The target is a pentapeptide repeat-containing protein from Micromonospora: MPSQLDSRTGWLKLCKTDLRGANLEFASLRWCTLGGATMPAVLSGARMFGCQFEGAKGAVVGPVFVDEEATRFLGGGELEEWLSTQGAESVQVVG

The starting minibinder has 65 residues: PSAVDRAYARRTLRAILSAIVTPDSDMTVTDEGTVTVDGREFETIPEYVELAREVYAEVKAEKAA

Folding the sequences together gives this model.
């Protein structure tokens, strides 16, 4: 964990960024700000298998696909739990 | 920004731009670091504006091939 990177959490903001249906499989969102509760990143329908979330924070709109076969389509509390297992304990799911 | 921070930023920018860039895309970026690709928008900081351009060019070329 970088010790000197306070601006890292503000270096990328996905506030109201429209990523609906995007293929983010194996992408890294480590240390990103995914917006806030009033301006979340919009990830509805996105494919997120293998996506890295360590250190990510903020808020997103789901539901998203979390498995390779695109059979697990998670939203709400289920998505929050999944994000926690991926290291994104500070990411809220809205809507 | 440190070399470690820049390396992380590059990986993240590549993930985002790979998700939204197409062969026909056009990107604009402001001095403040707002990046727009075909109406999809995100914000970075001024220090990474040139990095975003580098990554966009790489991604664009890969998708156009």
């Amino acid at each position: 964990m970088p010790s000197q990177l306070d601006s890292r959490t503000g270096w990328l903001k996905l506030c109201k960024t429209d990523l609906r249906g995007a293929n983010l499989e194996f992408a890294s969102l480590r240390w990103c700000t995914l917006g806030g509760a009033t301006m979340p990143a919009v990830l509805s329908g996105a494919r997120m298998f293998g996506c890295q979330f360590e250190g990510a924070k903020g808020a997103v709109v789901g539901p998203v696909f979390v498995d390779e076969e695109a059979t697990r389509f998670l939203g709400g509390g289920e998505l929050e739990e999944w994000l926690s297992t991926q290291g994104a304990e500070s990411v809220q799911v809205v809507g | 920004p440190s070399a470690v921070d820049r390396a992380y930023a590059r990986r993240t920018l590549r993930a985002i731009l790979s998700a939204i860039v197409t062969p026909d895309s056009d990107m604009t970026v402001t001095d403040e670091g707002t990046v727009t690709v075909d109406g999809r928008e995100f914000e970075t900081i001024p220090e990474y504006v040139e990095l975003a351009r580098e990554v966009y060019a790489e991604v664009k070329a890969e998708k156009a091939a």

The site centres on the target's strand from Leu12 to Lys16, with Trp11 just before it and loop residues from Thr17 to Leu29 beyond. The binder meets it with its first helix, its third strand and the loop that follows. All structures and outcomes here come from computation, not laboratory measurement.

## Design 1: A19V

Ala19, in the binder's helix, rests against the target's Ala22. Does A19V make this binder stickier?

Result: No, it is predicted to be about equally sticky, and is not kept. Val19 retains Ala22 and reaches target Leu19, as does binder Ile16, while binder Arg11 meets target Phe26. These extra contacts bring no clear benefit.

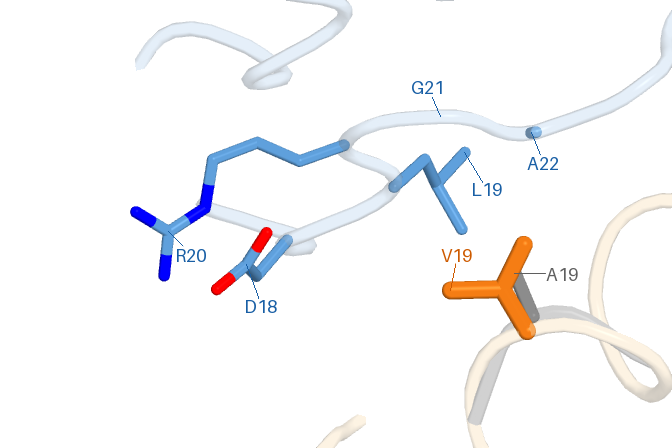
A19V beside target Leu19 and Ala22, with the old binder overlaid on the new pose, the old side chain gray, the new orange and target residues blue. Here and below, any dashes link polar atoms that lie close in one sampled model; a bond that most other predictions lack is treated as absent in the text.

## Design 2: T12L

The binder's helical Thr12 lies against target Trp11. Does T12L do anything to binding at all?

Result: Yes, it weakens predicted binding and is dropped. The leucine touches target Trp11, Leu12 and Leu29, but binder Leu13 loses Trp11. A bulkier side chain may disturb how the helix sits.

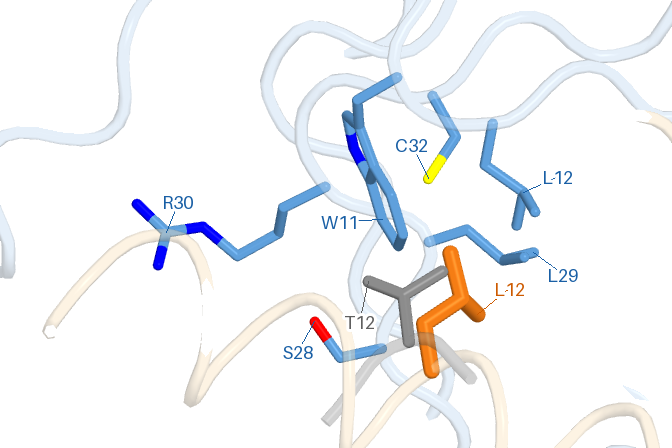
T12L among target Trp11, Leu12, Ser28 and Leu29.

## Design 3: T44N

Thr44, on the binder's strand, hydrogen-bonds to the backbone of target Trp11. Where does T44N stand relative to the working design?

Result: Behind it in predicted binding. No reliable pose emerges, so contacts cannot explain the loss, though asparagine generally suits strands less well than threonine.

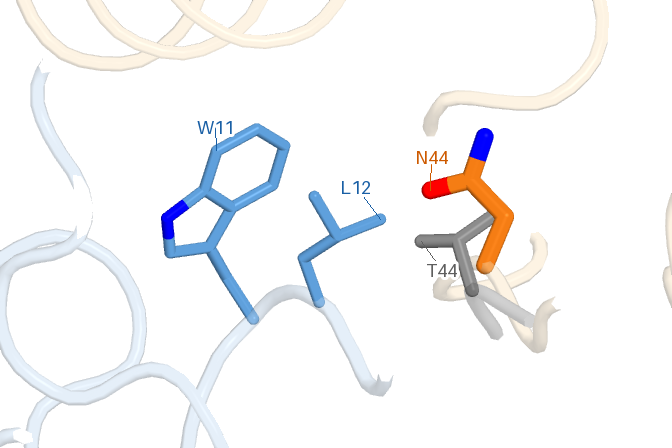
T44N near target Trp11 and Leu12.

## Design 4: L13Q+R40L

The binder's helical Leu13 touches target Trp11, while its strand residue Arg40 grazes target Asp18. Is L13Q+R40L a good or a bad idea for binding?

Result: A bad idea by prediction, as binding drops sharply. The pose is uncertain. Putting polar glutamine beside Trp11 may be costly, but the two substitutions cannot be judged separately.

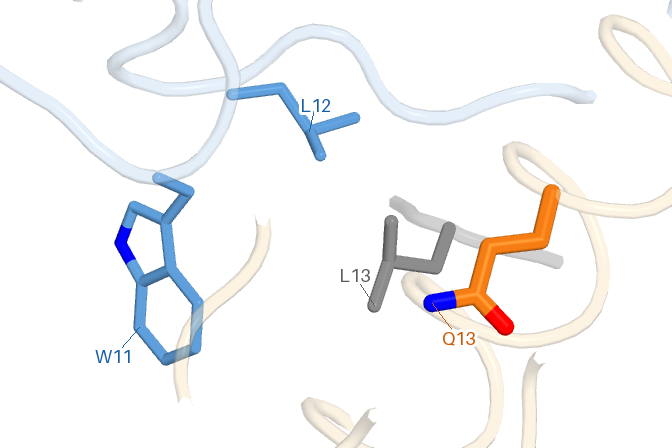
L13Q near target Trp11 and Leu12.

## Design 5: E43W

Glu43, on the binder's strand, pairs backbone to backbone with target Lys13. Would E43W make a stronger or a weaker candidate?

Result: Neither; it seems equivalent in the model and is not kept. Trp43 preserves the backbone bond and adds packing against target Trp11 and Lys13, to no evident advantage.

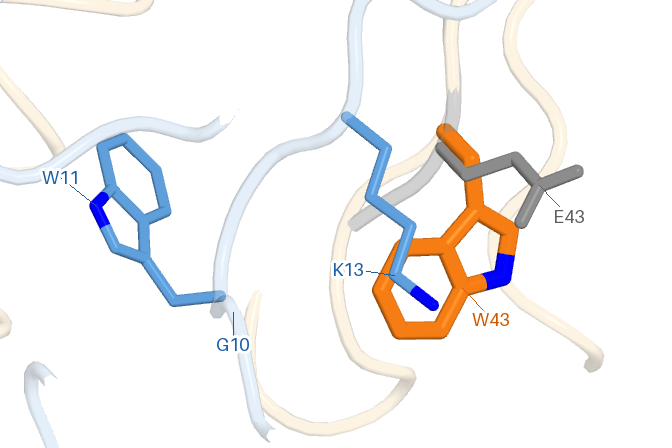
E43W beside target Trp11 and Lys13.

## Design 6: R40K

The binder's Arg40 only brushes target Asp18. Does R40K damage the interface?

Result: No, it is predicted to benefit binding, and it enters the working design. Lys40 settles against Asp18. The shorter side chain may place its positive charge more comfortably near that acid.

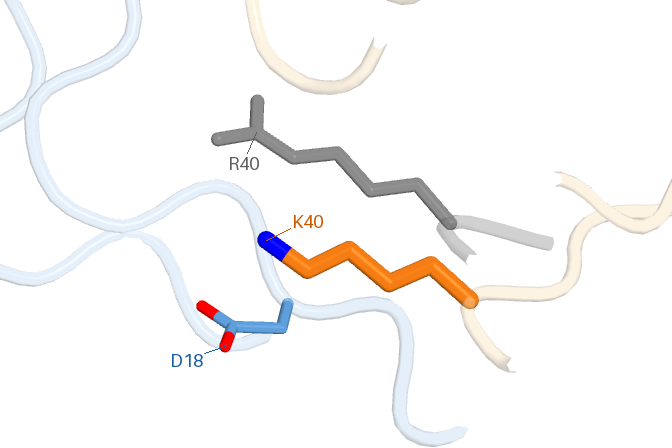
R40K beside target Asp18.

## Design 7: Y8N

Tyr8, in the binder's helix, leans on target Ser28. Does Y8N make the binder stickier?

Result: Yes, it is modelled as stickier, and Asn8 joins Lys40 in the working design. Asn8 still touches Ser28, so the contacts leave the gain unexplained. A small polar residue may simply suit this polar neighbour better.

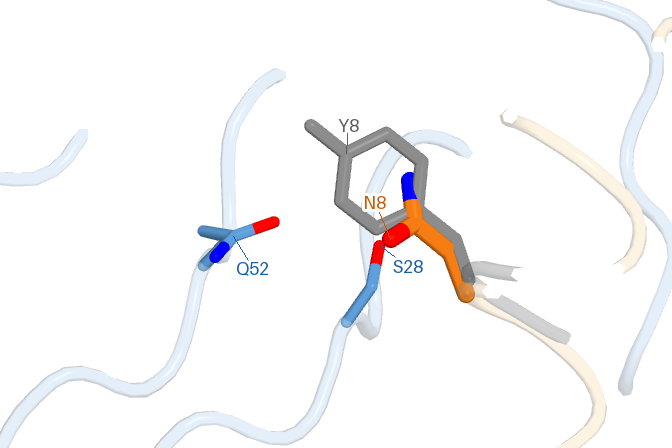
Y8N with target Ser28 and Gln52.

## Design 8: F42E

Phe42, on the binder's strand, sits against target Leu12. Does F42E affect binding at all?

Result: Yes, it greatly weakens predicted binding. Glu42 and binder Ile16 both touch target Leu14 in place of Leu12. A charged group is probably a poor substitute for an aromatic ring beside these leucines.

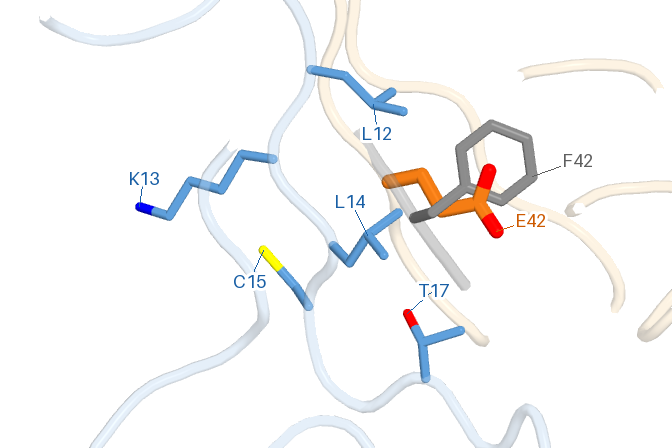
F42E beside target Leu12 and Leu14.

## Design 9: R11K+E43D

The binder's helical Arg11 lies against target Phe26 and hydrogen-bonds to its backbone. Binder Glu43 now has both packing and a backbone bond with target Lys13. Where does R11K+E43D stand?

Result: Behind the working design in computed binding. Lys11 only skims target Phe26 and Ala27, and Asp43 keeps just the backbone bond. Both charges are conserved, so lost reach at either position may be responsible.

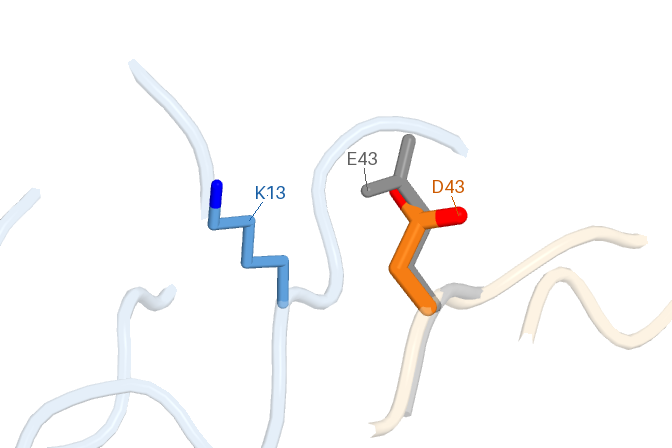
E43D beside target Lys13.

## Design 10: T44S

Binder Thr44 forms a hydrogen bond with the backbone of target Trp11. Is T44S a good or a bad idea?

Result: A bad idea in the model, where binding falls steeply. Ser44 hardly reaches target Trp11 and Leu12. Binder Asn8 loses target Ser28 and binder Ile16 loses target Leu12, although binder Glu41 gains a backbone bond to target Cys15. Serine and asparagine both lack threonine's branched beta carbon, which may hold the strand and hydroxyl in place.

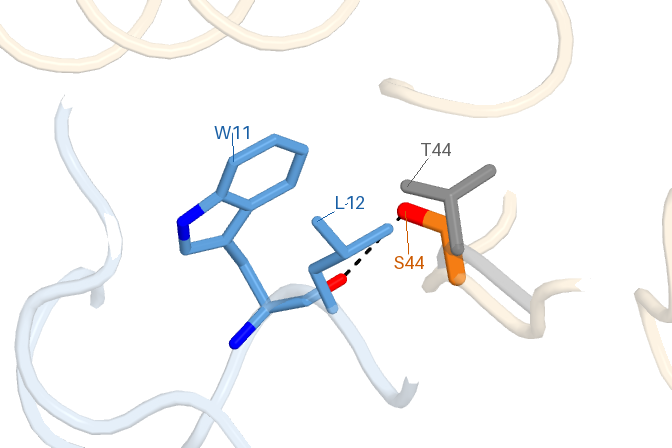
T44S near target Trp11 and Leu12.

## Design 11: E43D+I45A

Binder Glu43 meets target Lys13, and the binder's loop residue Ile45 meets target Trp11, each through packing and a backbone bond. Would E43D+I45A be a stronger or a weaker candidate?

Result: Weaker, the prediction suggests. Both backbone bonds survive and Ala45 still touches Trp11, but Asp43 loses its packing with Lys13. Either smaller side chain may cover too little of the target.

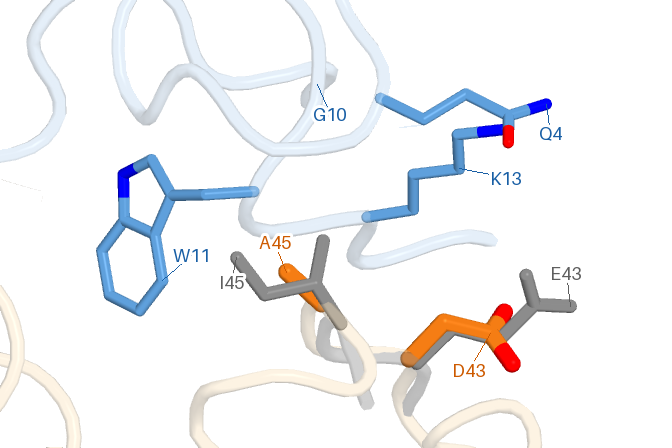
E43D+I45A with target Trp11 and Lys13.

## Design 12: R11M+F42M

Binder Arg11 engages target Phe26, and binder Phe42 covers target Leu12. Does R11M+F42M damage the interface?

Result: Yes, predicted binding suffers badly. Met11 finds no lasting contact, while Met42 touches target Leu12 and Leu14. Binder Glu41 gains backbone bonds to target Cys15 and Lys16, but the binder's Asn8, Thr12 and Ile16 lose target Ser28, Ala27 and Leu12, respectively. The helix seems to loosen, through either substitution or both.

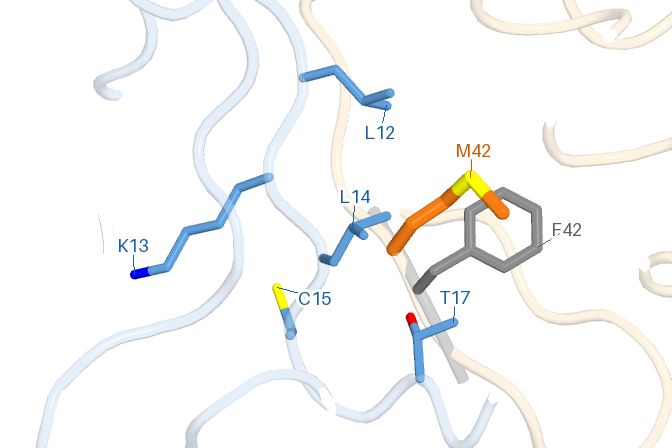
F42M beside target Leu12 and Leu14.

## Design 13: R11Q+E41F

Binder Arg11 contacts target Phe26, while the backbone of binder Glu41, in the strand, hydrogen-bonds to target Thr17. Does R11Q+E41F make the binder stickier?

Result: No, it is predicted to be less sticky. Both hydrogen bonds remain, and Phe41 adds packing with target Cys15 and Lys16, but Gln11 no longer lies against Phe26. That loss may matter, though neither substitution is tested alone.

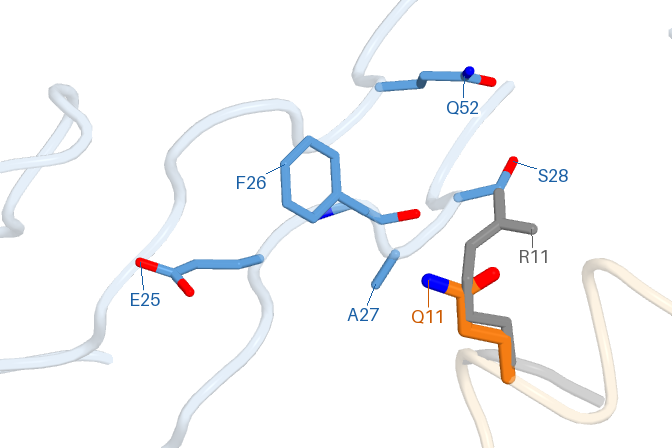
R11Q near target Phe26 and Ala27.

## Design 14: E43A

Binder Glu43 lies alongside target Lys13, their backbones bonded. Does E43A do anything to binding?

Result: Yes, it weakens computed binding. The backbone bond persists, but the Lys13 packing goes, and binder Asn8 loses target Ser28. Glutamate's length or charge may help here, although neutral tryptophan serves about as well.

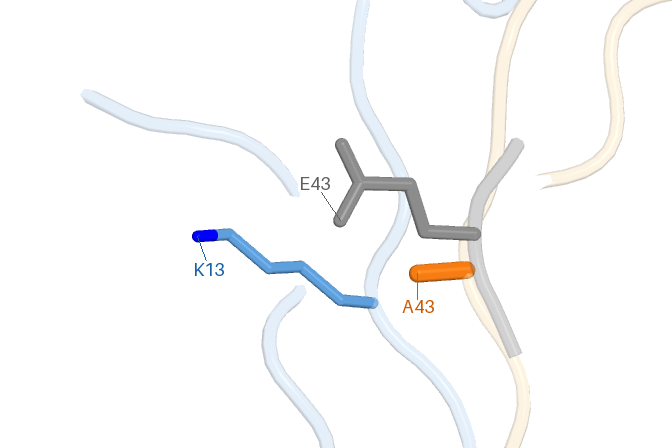
E43A beside target Lys13.

## Design 15: T12A

Binder Thr12 now touches target Trp11 and Ala27 and hydrogen-bonds to the backbone of target Ser28. Where does T12A stand against the working design?

Result: Far behind in predicted binding. Ala12 retains only Trp11. Since leucine also does worse, this spot probably favors a compact side chain with a hydroxyl.

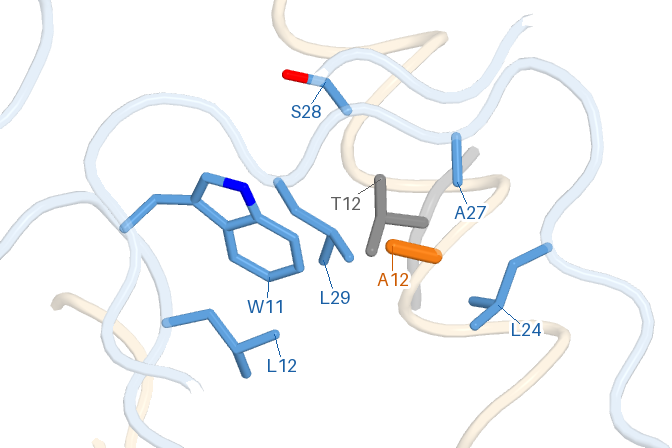
T12A among target Trp11, Ala27 and Ser28.

## Design 16: F42D

The ring of binder Phe42 rests on target Leu12. Is F42D a good or a bad idea?

Result: A bad idea, going by a large predicted drop in binding. Asp42 touches target Leu14 and hydrogen-bonds to target Thr17 and the Cys15 backbone. Binder Ile16 loses Leu12, and binder Glu41 loses its Thr17 bond. New polar bonds apparently cannot replace the ring's hydrophobic packing.

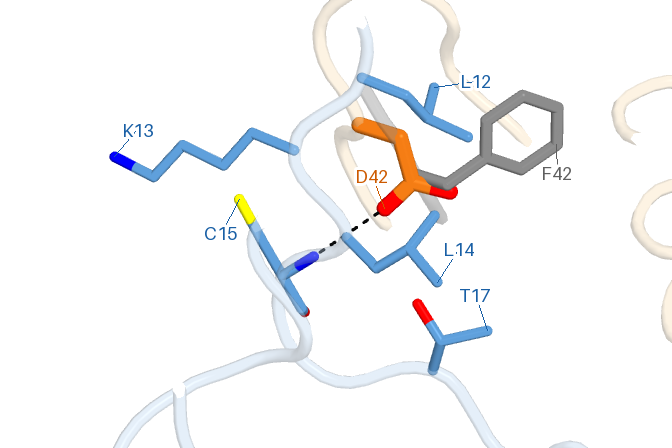
F42D with target Leu12, Leu14, Cys15 and Thr17.

## Design 17: K40N+E43S

In the working design, binder Lys40 only grazes target Asp18, and binder Glu43 lies against target Lys13. Would K40N+E43S be a stronger or a weaker candidate?

Result: Stronger, it seems from the model, and both substitutions are kept. Asn40 touches target Thr17 and hydrogen-bonds to the Asp18 backbone, while Ser43 keeps only its backbone bond. Binder Glu41 gains backbone bonds to target Cys15 and Lys16, plus packing with Cys15, and binder Ile16 loses target Leu19. The longer strand pairing may outweigh the lost packing, but neither substitution can take sole credit.

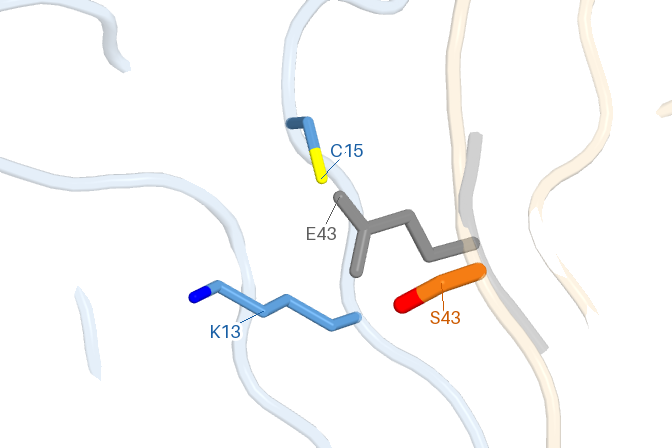
E43S near target Lys13 and Cys15.

## Design 18: D5H+E41L

The binder's helical Asp5 scarcely reaches target Ser7. Binder Glu41 bonds through its backbone to target Cys15, Lys16 and Thr17, and rests against Cys15. Does D5H+E41L damage the interface?

Result: No, binding is expected to benefit, and both are kept. His5 reaches target Trp11. Leu41 preserves the Cys15 and Lys16 contacts without the Thr17 bond, and binder Ile16 loses target Leu12. Fuller enclosure of Trp11 is one plausible reason, though the leucine may also contribute.

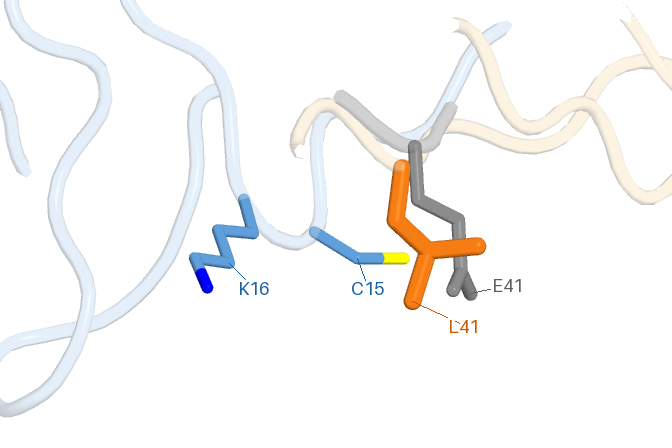
E41L beside target Cys15 and Lys16.

## What this target wants

The best design overall carries D5H+Y8N+R40N+E41L+E43S and is predicted to bind far better than the start, with a confidently modelled interface.

Its sequence is: PSAVHRANARRTLRAILSAIVTPDSDMTVTDEGTVTVDGNLFSTIPEYVELAREVYAEVKAEKAA

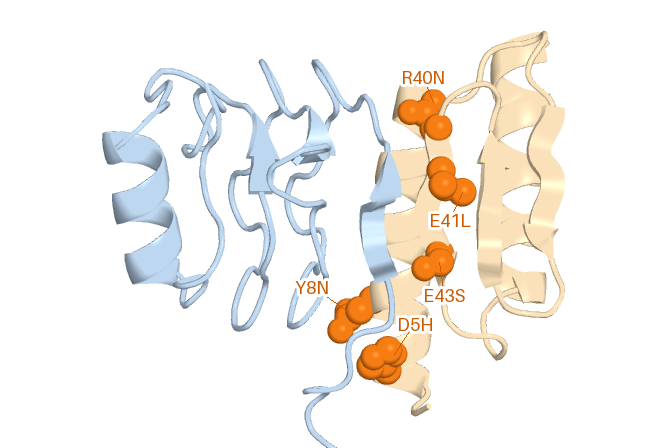
The whole final complex, with the target pale blue, the binder pale orange and side chains that differ from the start as orange spheres.

The predictions favor a binder that surrounds target Trp11, here with His5, Ala9, Thr12, Leu13, Thr44, Ile45 and Tyr48. They also favor extended backbone pairing, from binder positions 41, 43 and 45 to target Cys15 and Lys16, Lys13 and Trp11, respectively.

The clearest side-chain preferences on the binder are threonine at 12 and 44, each bonding to target backbone, and phenylalanine at 42 over the target's Leu12 and Leu14. Asparagine is preferred to tyrosine at binder position 8. The binder's Asn40 with Ser43, and His5 with Leu41, are favored as pairs. Its Arg11, Leu13 and Ile45 look worth keeping, though that evidence also comes only from paired substitutions.

The predictions argue against acids at binder position 42, against replacing either threonine, and against trimming position 43 to alanine alone. Extra contacts are not enough in themselves, since larger residues at 19 and 43 add them without improving predicted binding.